Biochemist: One helical glutamate of our target sits among a lysine, a tryptophan and a threonine of the starting nanobody in the model. The target is an Aureobasidium protein, annotated as Cryptic loci regulator 2 N-terminal domain-containing protein.

The target sequence is MSTIKVDLSAPIYPSDGTGIVPNKPNERVEPDDEILRALSHALNRKMREAAKAGIIALRDELGTAEYDFVGNLPSGYTYVRRGRAAPDTRRDIRIYGHPSGGFFESGAKFMPHVVAMMMLYPSYCCCKLCEQMRAIDARA

The nanobody starts as QVQLVESGGGLVRTGGSLRLSCAASGSNSRILSAKWYRQAPGLQREWIATIDILGDANYASSVEGRFTGSRENEETVYLYLNNLEPEDTAVYYCEVTVGRGRLSYWGQGTQVTVSS

Here is the predicted structure of the unmutated complex.
């Protein structure tokens, strides 16, 4: 079993991150290490689940190796923690930077957008924020 | 060349359920992601659900909690419609993105009619 190290902030990955982080007094920017580990675990779990189910479309796009996200989030995306004194670390995170102005509430919610960037084609993203943004544009 | 067929529509009473199916065929017709839309008479087409490359689904607020999207296999996705209301009456369409070339294809639509 091989492992591929991926730095999502590297210039080869197209990112749509805006760099915008709301200035909220109950939120603080966190180092990326924790969220990158969560993203690695979530992607590798999904790839194993797809392989068990006989679904190979994801493997065709990403290969068969496991992923280890290192370095930083995609350019323009910022991991923050909401609200309260440690130690509560789960439900209270946000990932800002999406062009919609919205945020992701977890690594799992962010993962489809991350995969679209890894495929070098973020315009194909099917995450909830992308779909909501497209739905608003189609109404106009 | 890939062809899509939606099926599973029909007439159902308020509170009823249906399962819509979107099946791709042709060479290299593996589905990467699928989107469901609906269009009621006189209204614009509305996005209602997406099944992403990871197999997870996202929903418009108008259907969240009542509709469930899932992948059956490489060529077929489903949309389960539960607790249907007359306002859900529409033609339902799927749009799929297939793996090679990342091209998108649309089906012809399947009619769902919900009676009182």
């Amino acid at each position: 079993m091989s492992t591929i190290k991926v730095d999502l902030s590297a210039p080869i990955y197209p990112s749509d991150g805006t760099g915008i982080v709301p200035n909220k007094p109950n939120e603080r920017v966190e180092p990326d290490d924790e969220i990158l580990r969560a993203l690695s675990h979530a992607l590798n779990r999904k790839m194993r689940e797809a392989a068990k189910a006989g679904i190979i479309a994801l493997r065709d796009e990403l290969g068969t190796a496991e992923y280890d996200f290192v370095g930083n989030l995609p350019s323009g995306y910022t991991y923050v923690r909401r609200g309260r004194a440690a130690p509560d670390t789960r439900r209270d995170i946000r990932i800002y930077g999406h062009p919609s102005g919205g945020f992701f509430e977890s690594g799992a919610k962010f993962m489809p957008h991350v995969v679209a960037m890894m495929m070098l084609y973020p315009s194909y993203c099917c995450c909830k924020l992308c779909e909501q943004m497209r739905a608003i544009d189609a109404r106009a | 060349q890939v062809q899509l067929v939606e099926s599973g529509g029909g007439l159902v009473r308020t509170g009823g359920s249906l399962r819509l199916s979107c099946a791709a065929s042709g060479s290299n017709s593996r589905i990467l992601s699928a989107k469901w839309y609906r269009q009621a008479p006189g209204l614009q087409r509305e996005w209602i659900a997406t099944i992403d490359i990871l197999g997870d689904a996202n929903y418009a607020s108008s259907v969240e909690g009542r509709f469930t999207g899932s992948r059956e296999n490489e060529e077929t996705v489903y949309l389960y419609l539960n607790n249907l209301e007359p306002e859900d009456t529409a033609v339902y369409y799927c749009e799929v993105t297939v793996g090679r070339g990342r091209l998108s294809y649309w089906g012809q639509g399947t009619q769902v009619t919900v009676s009182s």

Structural biologist: That glutamate is Glu131. We number each chain sequentially, without an antibody scheme. Every structure here is computed, as is every gain, loss or tie.

Biochemist: Will the target be bound less tightly after K35Q in the nanobody?

Structural biologist: Yes, less tightly, by prediction. Lys35 in CDR1 forms a salt bridge with the target's Glu131, though it also lies near the target's like-charged Arg134. The mutant has no reliable placement, but neutral glutamine cannot keep that bridge, which probably outweighs any relief from repulsion.

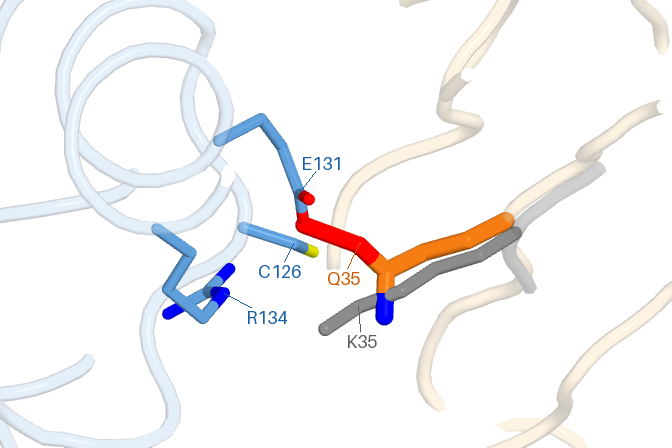
K35Q beside the target's Cys126, Glu131 and Arg134, with the old side chain gray, the new orange and target residues blue. The close-ups each come from a single predicted structure, whose polar contacts are dashed; the text counts only contacts that most of the models share.

Biochemist: Will R30K with D52Y let the binder engage the target more strongly?

Structural biologist: No, the prediction is far less strongly. Arg30 in CDR1 rests on the target's Ile56 and pairs with its Asp60, while Asp52 in CDR2 touches its Pro112. Lysine keeps the charge and tyrosine adds bulk, but the mutant's pose is uncertain and I cannot apportion blame.

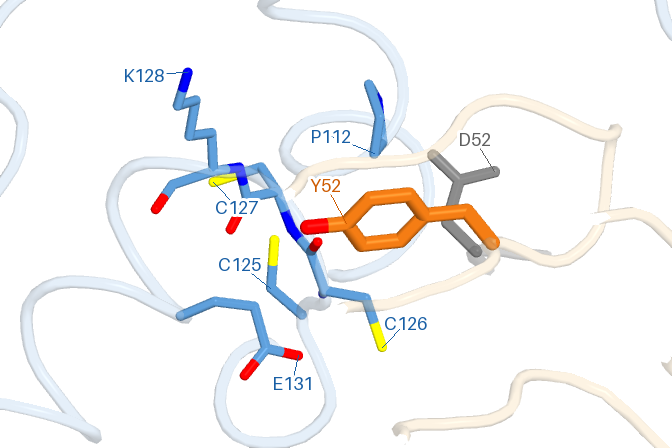
D52Y, laid onto the earlier pose, near the target's Pro112, Cys126 and Glu131.

Biochemist: I need a binder at least as good as the parent sequence, our best so far. Does R30V with K35W clear that bar?

Structural biologist: No, it is predicted to fall short. Val30 only grazes the target's Ala57. Trp35 lies against the target's Cys126 and Glu131 and hydrogen-bonds to the latter. Both original salt bridges are gone, and the ring apparently fails to compensate, though the changes cannot be separated.

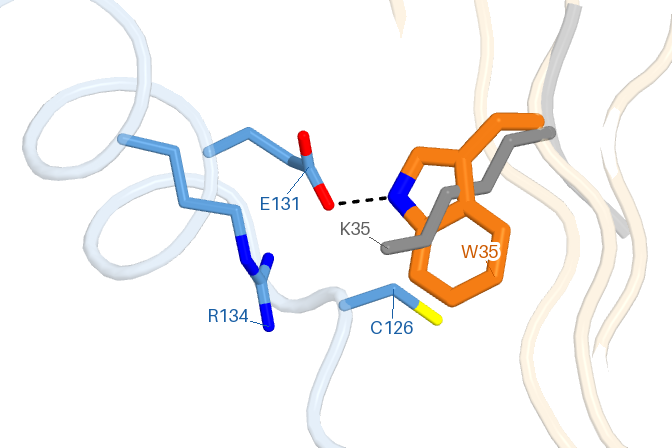
K35W beside the target's Cys126, Glu131 and Arg134.

Biochemist: Will binding be weaker after I31A and G99F?

Structural biologist: Yes, weaker in the model. Ile31 in CDR1 just brushes the target's Ala57, as Gly99 in CDR3 does its Glu61. The mutant cannot be positioned with confidence. Either change might disturb its loop, but such faint contacts explain little.

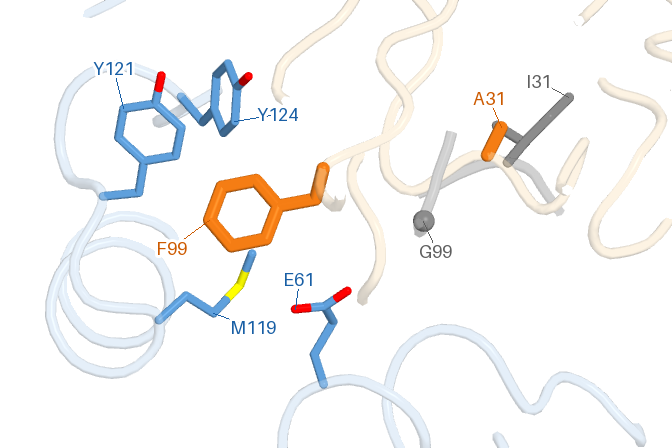
G99F and I31A, laid onto the earlier pose, with the target's Glu61, Met119, Tyr121 and Tyr124.

Biochemist: Will R102K make the binder engage more strongly?

Structural biologist: No, about as strongly, as computed. Arg102 in CDR3 pairs with the target's Glu61, contacts its Met119, Tyr121 and Tyr124, and makes hydrogen bonds involving backbone. Lysine retains only packing against Tyr124, so that network may matter less than it appears to. The parent sequence stays.

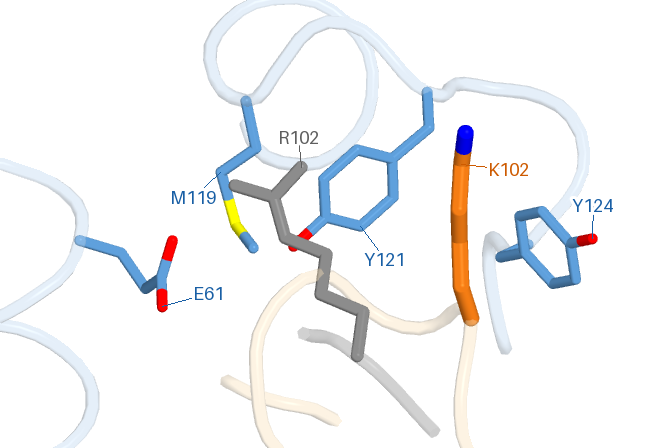
R102K near the target's Glu61, Met119, Tyr121 and Tyr124.

Biochemist: Does G55S with L103E at least match the parent sequence?

Structural biologist: Yes, and it is predicted to surpass it, so both changes carry forward. Neither position 55 in CDR2 nor 103 in CDR3 touches the target consistently, before or after. Loop shape or overall charge could be involved, but the contacts offer no explanation, and neither change can take the credit alone.

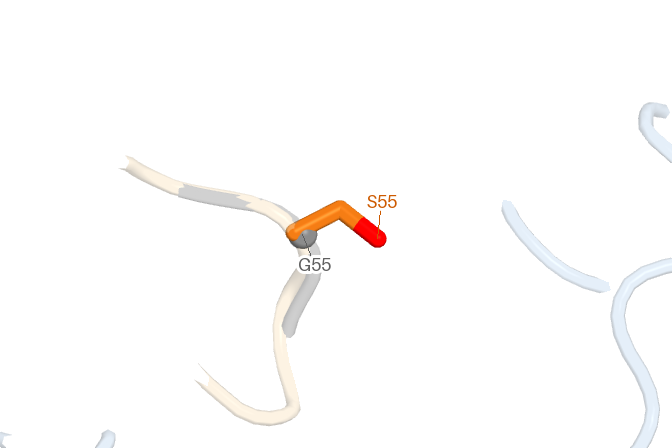
G55S, with no target residue close enough to draw.

Biochemist: Will the target be held less tightly after L54Y?

Structural biologist: No, more tightly, according to the prediction. Leu54 in CDR2 sits against the target's Lys46, Leu58, Met111 and Pro112, and tyrosine keeps those partners. Its broad ring may fit this largely nonpolar pocket better. Nearby, the binder's Ile53 trades the target's Val115 for Ala57. This mutant becomes the parent sequence.

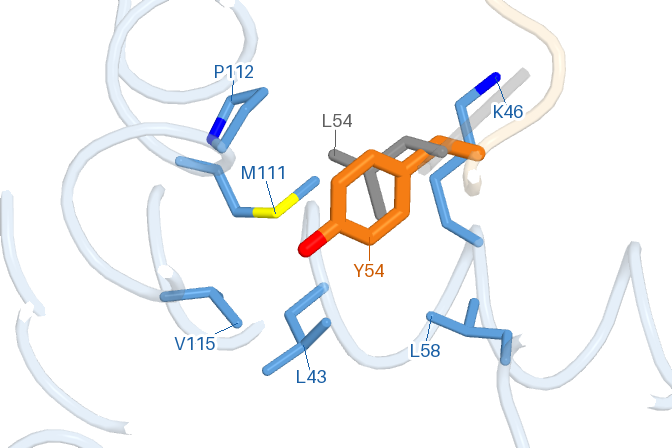
L54Y among the target's Lys46, Leu58, Met111 and Pro112.

Biochemist: Will D52Y on its own strengthen engagement?

Structural biologist: No, modelled binding weakens. Asp52 now only skims the target's Cys126, whereas tyrosine presses against both Cys126 and Pro112. However, the binder's Tyr54 gives up the target's Lys46 for Glu61 and Leu62, and Ile53 loses Ala57 and Glu61. I infer that the extra bulk displaces its CDR2 neighbours.

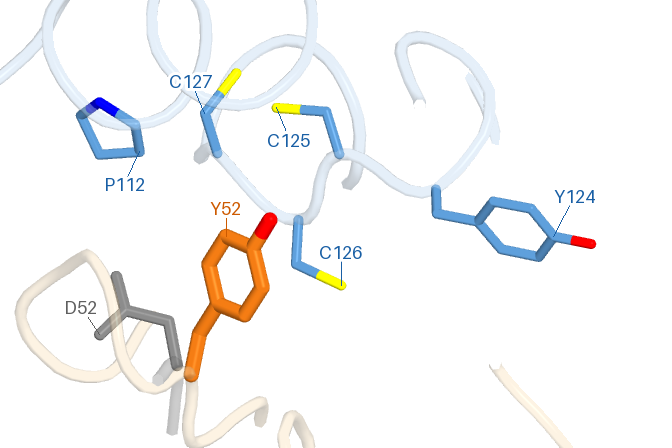
D52Y beside the target's Pro112, Tyr124 and Cys126.

Biochemist: Does the L32R mutant clear the bar set by the parent sequence?

Structural biologist: Yes, it exceeds it in the prediction. By now Leu32 in CDR1 makes only glancing contact with the target's Ala57 and Glu61. Arginine lies against Glu61 and forms a salt bridge, plausibly a better match for an acidic surface than a hydrocarbon side chain. Arg32 joins the parent sequence.

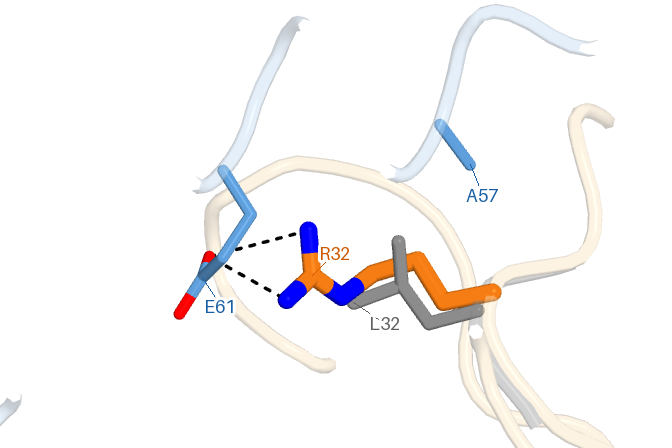
L32R beside the target's Ala57 and Glu61.

Biochemist: Will the target be bound less tightly after K35R and Y54R?

Structural biologist: Yes, much less tightly, as modelled, and no dependable pose emerges. The binder's Lys35 pairs with Glu131, and its Tyr54 occupies the pocket. Arginine at 54 would bring positive charge to nonpolar surfaces and the target's Lys46, while at 35 it might crowd the target's Arg134. Either could contribute.

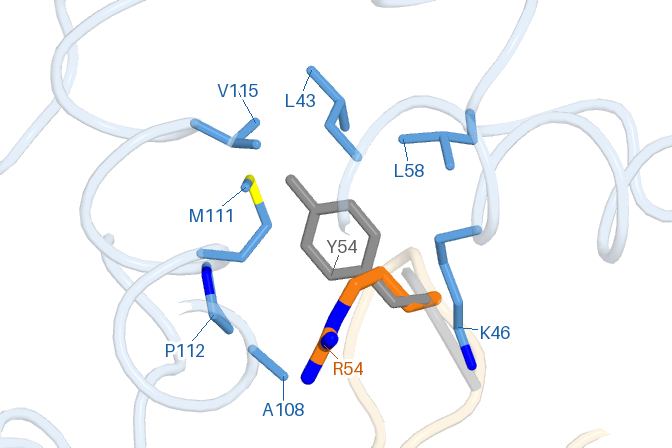
Y54R with the target's Lys46, Leu58, Met111 and Pro112.

Biochemist: Will R30N give stronger engagement?

Structural biologist: No, predicted binding is about the same. Asparagine loses the salt bridge to the target's Asp60 and scarcely reaches Ile56. The framework's Glu74 also loses its hydrogen bond to the backbone of the target's Ala57. The Asp60 bridge thus seems dispensable here, though the parent sequence keeps Arg30.

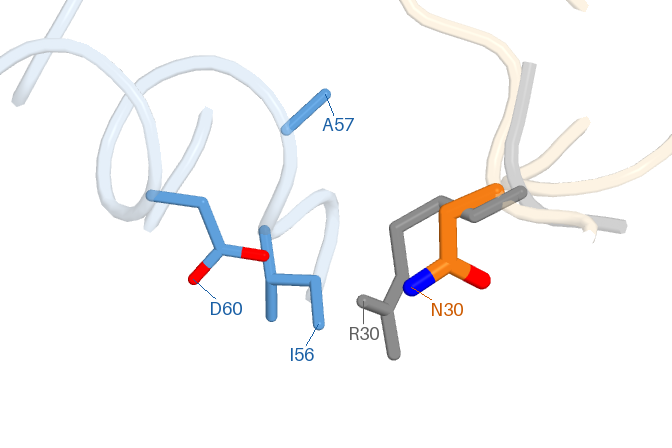
R30N near the target's Ile56, Ala57 and Asp60.

Biochemist: Is the Y54L reversion at least as good as the parent sequence?

Structural biologist: No, it is predicted to fall far short. Leucine touches the same pocket residues as tyrosine, but contacts weaken elsewhere. The binder's Asn58 and Glu74 lose hydrogen bonds to the backbone of the target's Cys126 and Ala57 respectively, and Arg102 loses its bridge to Glu61. Tyrosine may help seat the whole nanobody.

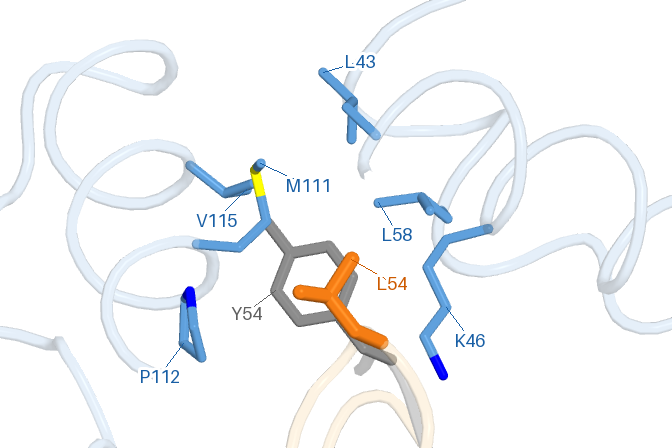
Y54L among the target's Lys46, Leu58, Met111 and Pro112.

Biochemist: Will binding be looser after R30L together with Y54L?

Structural biologist: Yes, far looser by computation. Leu30 keeps contact with the target's Ile56 but cannot pair with Asp60, and Leu54 again meets the same pocket residues. Y54L alone causes a large drop, so it could account for this one, leaving the effect of R30L unclear.

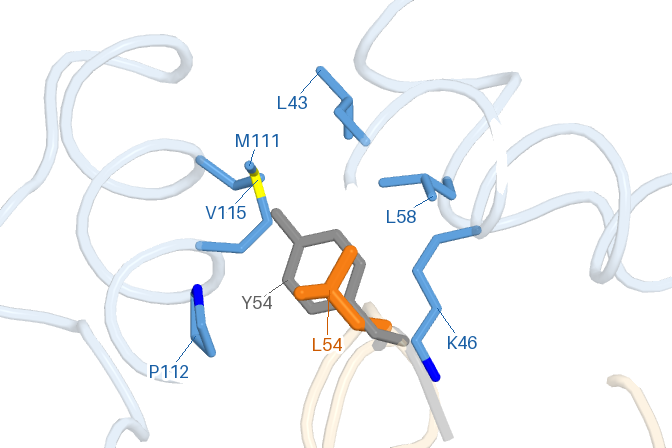
Y54L in the double mutant, with the target's Lys46, Leu58, Met111 and Pro112.

Biochemist: Will Y54F let the binder engage more strongly?

Structural biologist: No, less strongly in the prediction. Phenylalanine keeps tyrosine's partners and adds the target's Leu43 and Val115, while the binder's Arg32 gains a hydrogen bond to Tyr121. But the binder's Asn58 loses its bond to the Cys126 backbone, and Ile53 leaves Ala57. Tyrosine's hydroxyl may help position the ring, although it shows no hydrogen bond to the target in the parent sequence. Extra contacts need not mean a better fit.

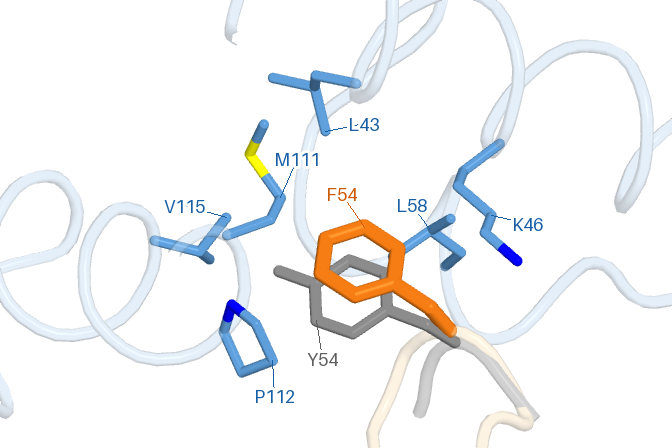
Y54F among the target's Leu43, Lys46, Leu58, Met111, Pro112 and Val115.

Biochemist: Does I31M meet the standard of the parent sequence?

Structural biologist: Yes, it is predicted to match it. Isoleucine and methionine both merely brush the target's Ala57, so this exchange of similarly sized nonpolar residues probably alters little. Ile31 stays.

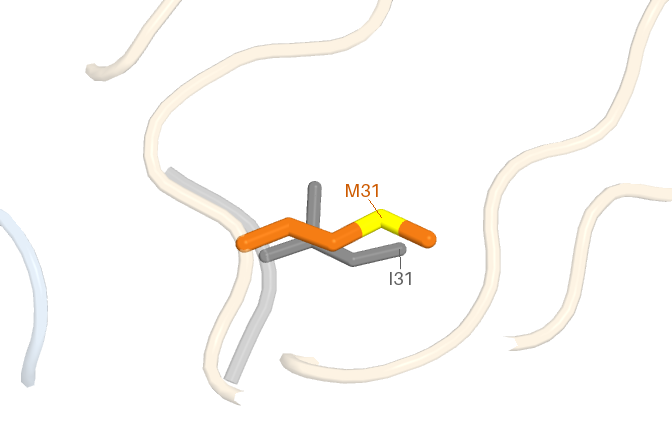
I31M, with no target residue close enough to draw.

Biochemist: Which design comes out best overall?

Structural biologist: The one carrying L32R, L54Y, G55S and L103E. It is predicted to bind far better than the starting nanobody, with a confidently modelled interface.

Its sequence is QVQLVESGGGLVRTGGSLRLSCAASGSNSRIRSAKWYRQAPGLQREWIATIDIYSDANYASSVEGRFTGSRENEETVYLYLNNLEPEDTAVYYCEVTVGRGRESYWGQGTQVTVSS

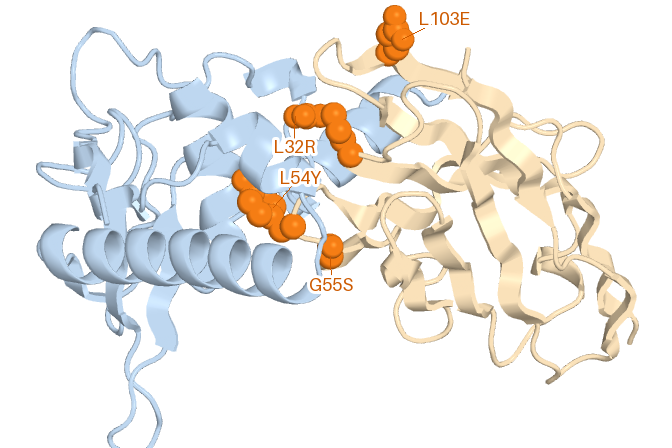
The final complex, with the target pale blue, the binder pale orange and side chains that differ from the start as orange spheres.

Biochemist: So what does this target want from a binder?

Structural biologist: The predictions favor tyrosine at binder position 54, against the target's Lys46, Leu58, Met111 and Pro112. They also favor positive charges facing the target's glutamates, with arginine at 32 for Glu61 and lysine at 35 for Glu131. Ser55 and Glu103 are favored as a pair, for unclear reasons.

Other modelled contacts go untested. The binder's Trp47 and Thr50 flank Glu131, its Asp56 and Glu64 pair with Lys46 and Lys128, its Asn58 bonds to the Cys126 backbone, and its Ile53, Arg71 and Glu74 cover the target's stretch from Ile55 to Leu58.

There is latitude for asparagine at binder position 30, methionine at 31 and lysine at 102. The predictions argue against removing the charge at 35, putting a bulky ring at 52, or replacing Tyr54, even with phenylalanine.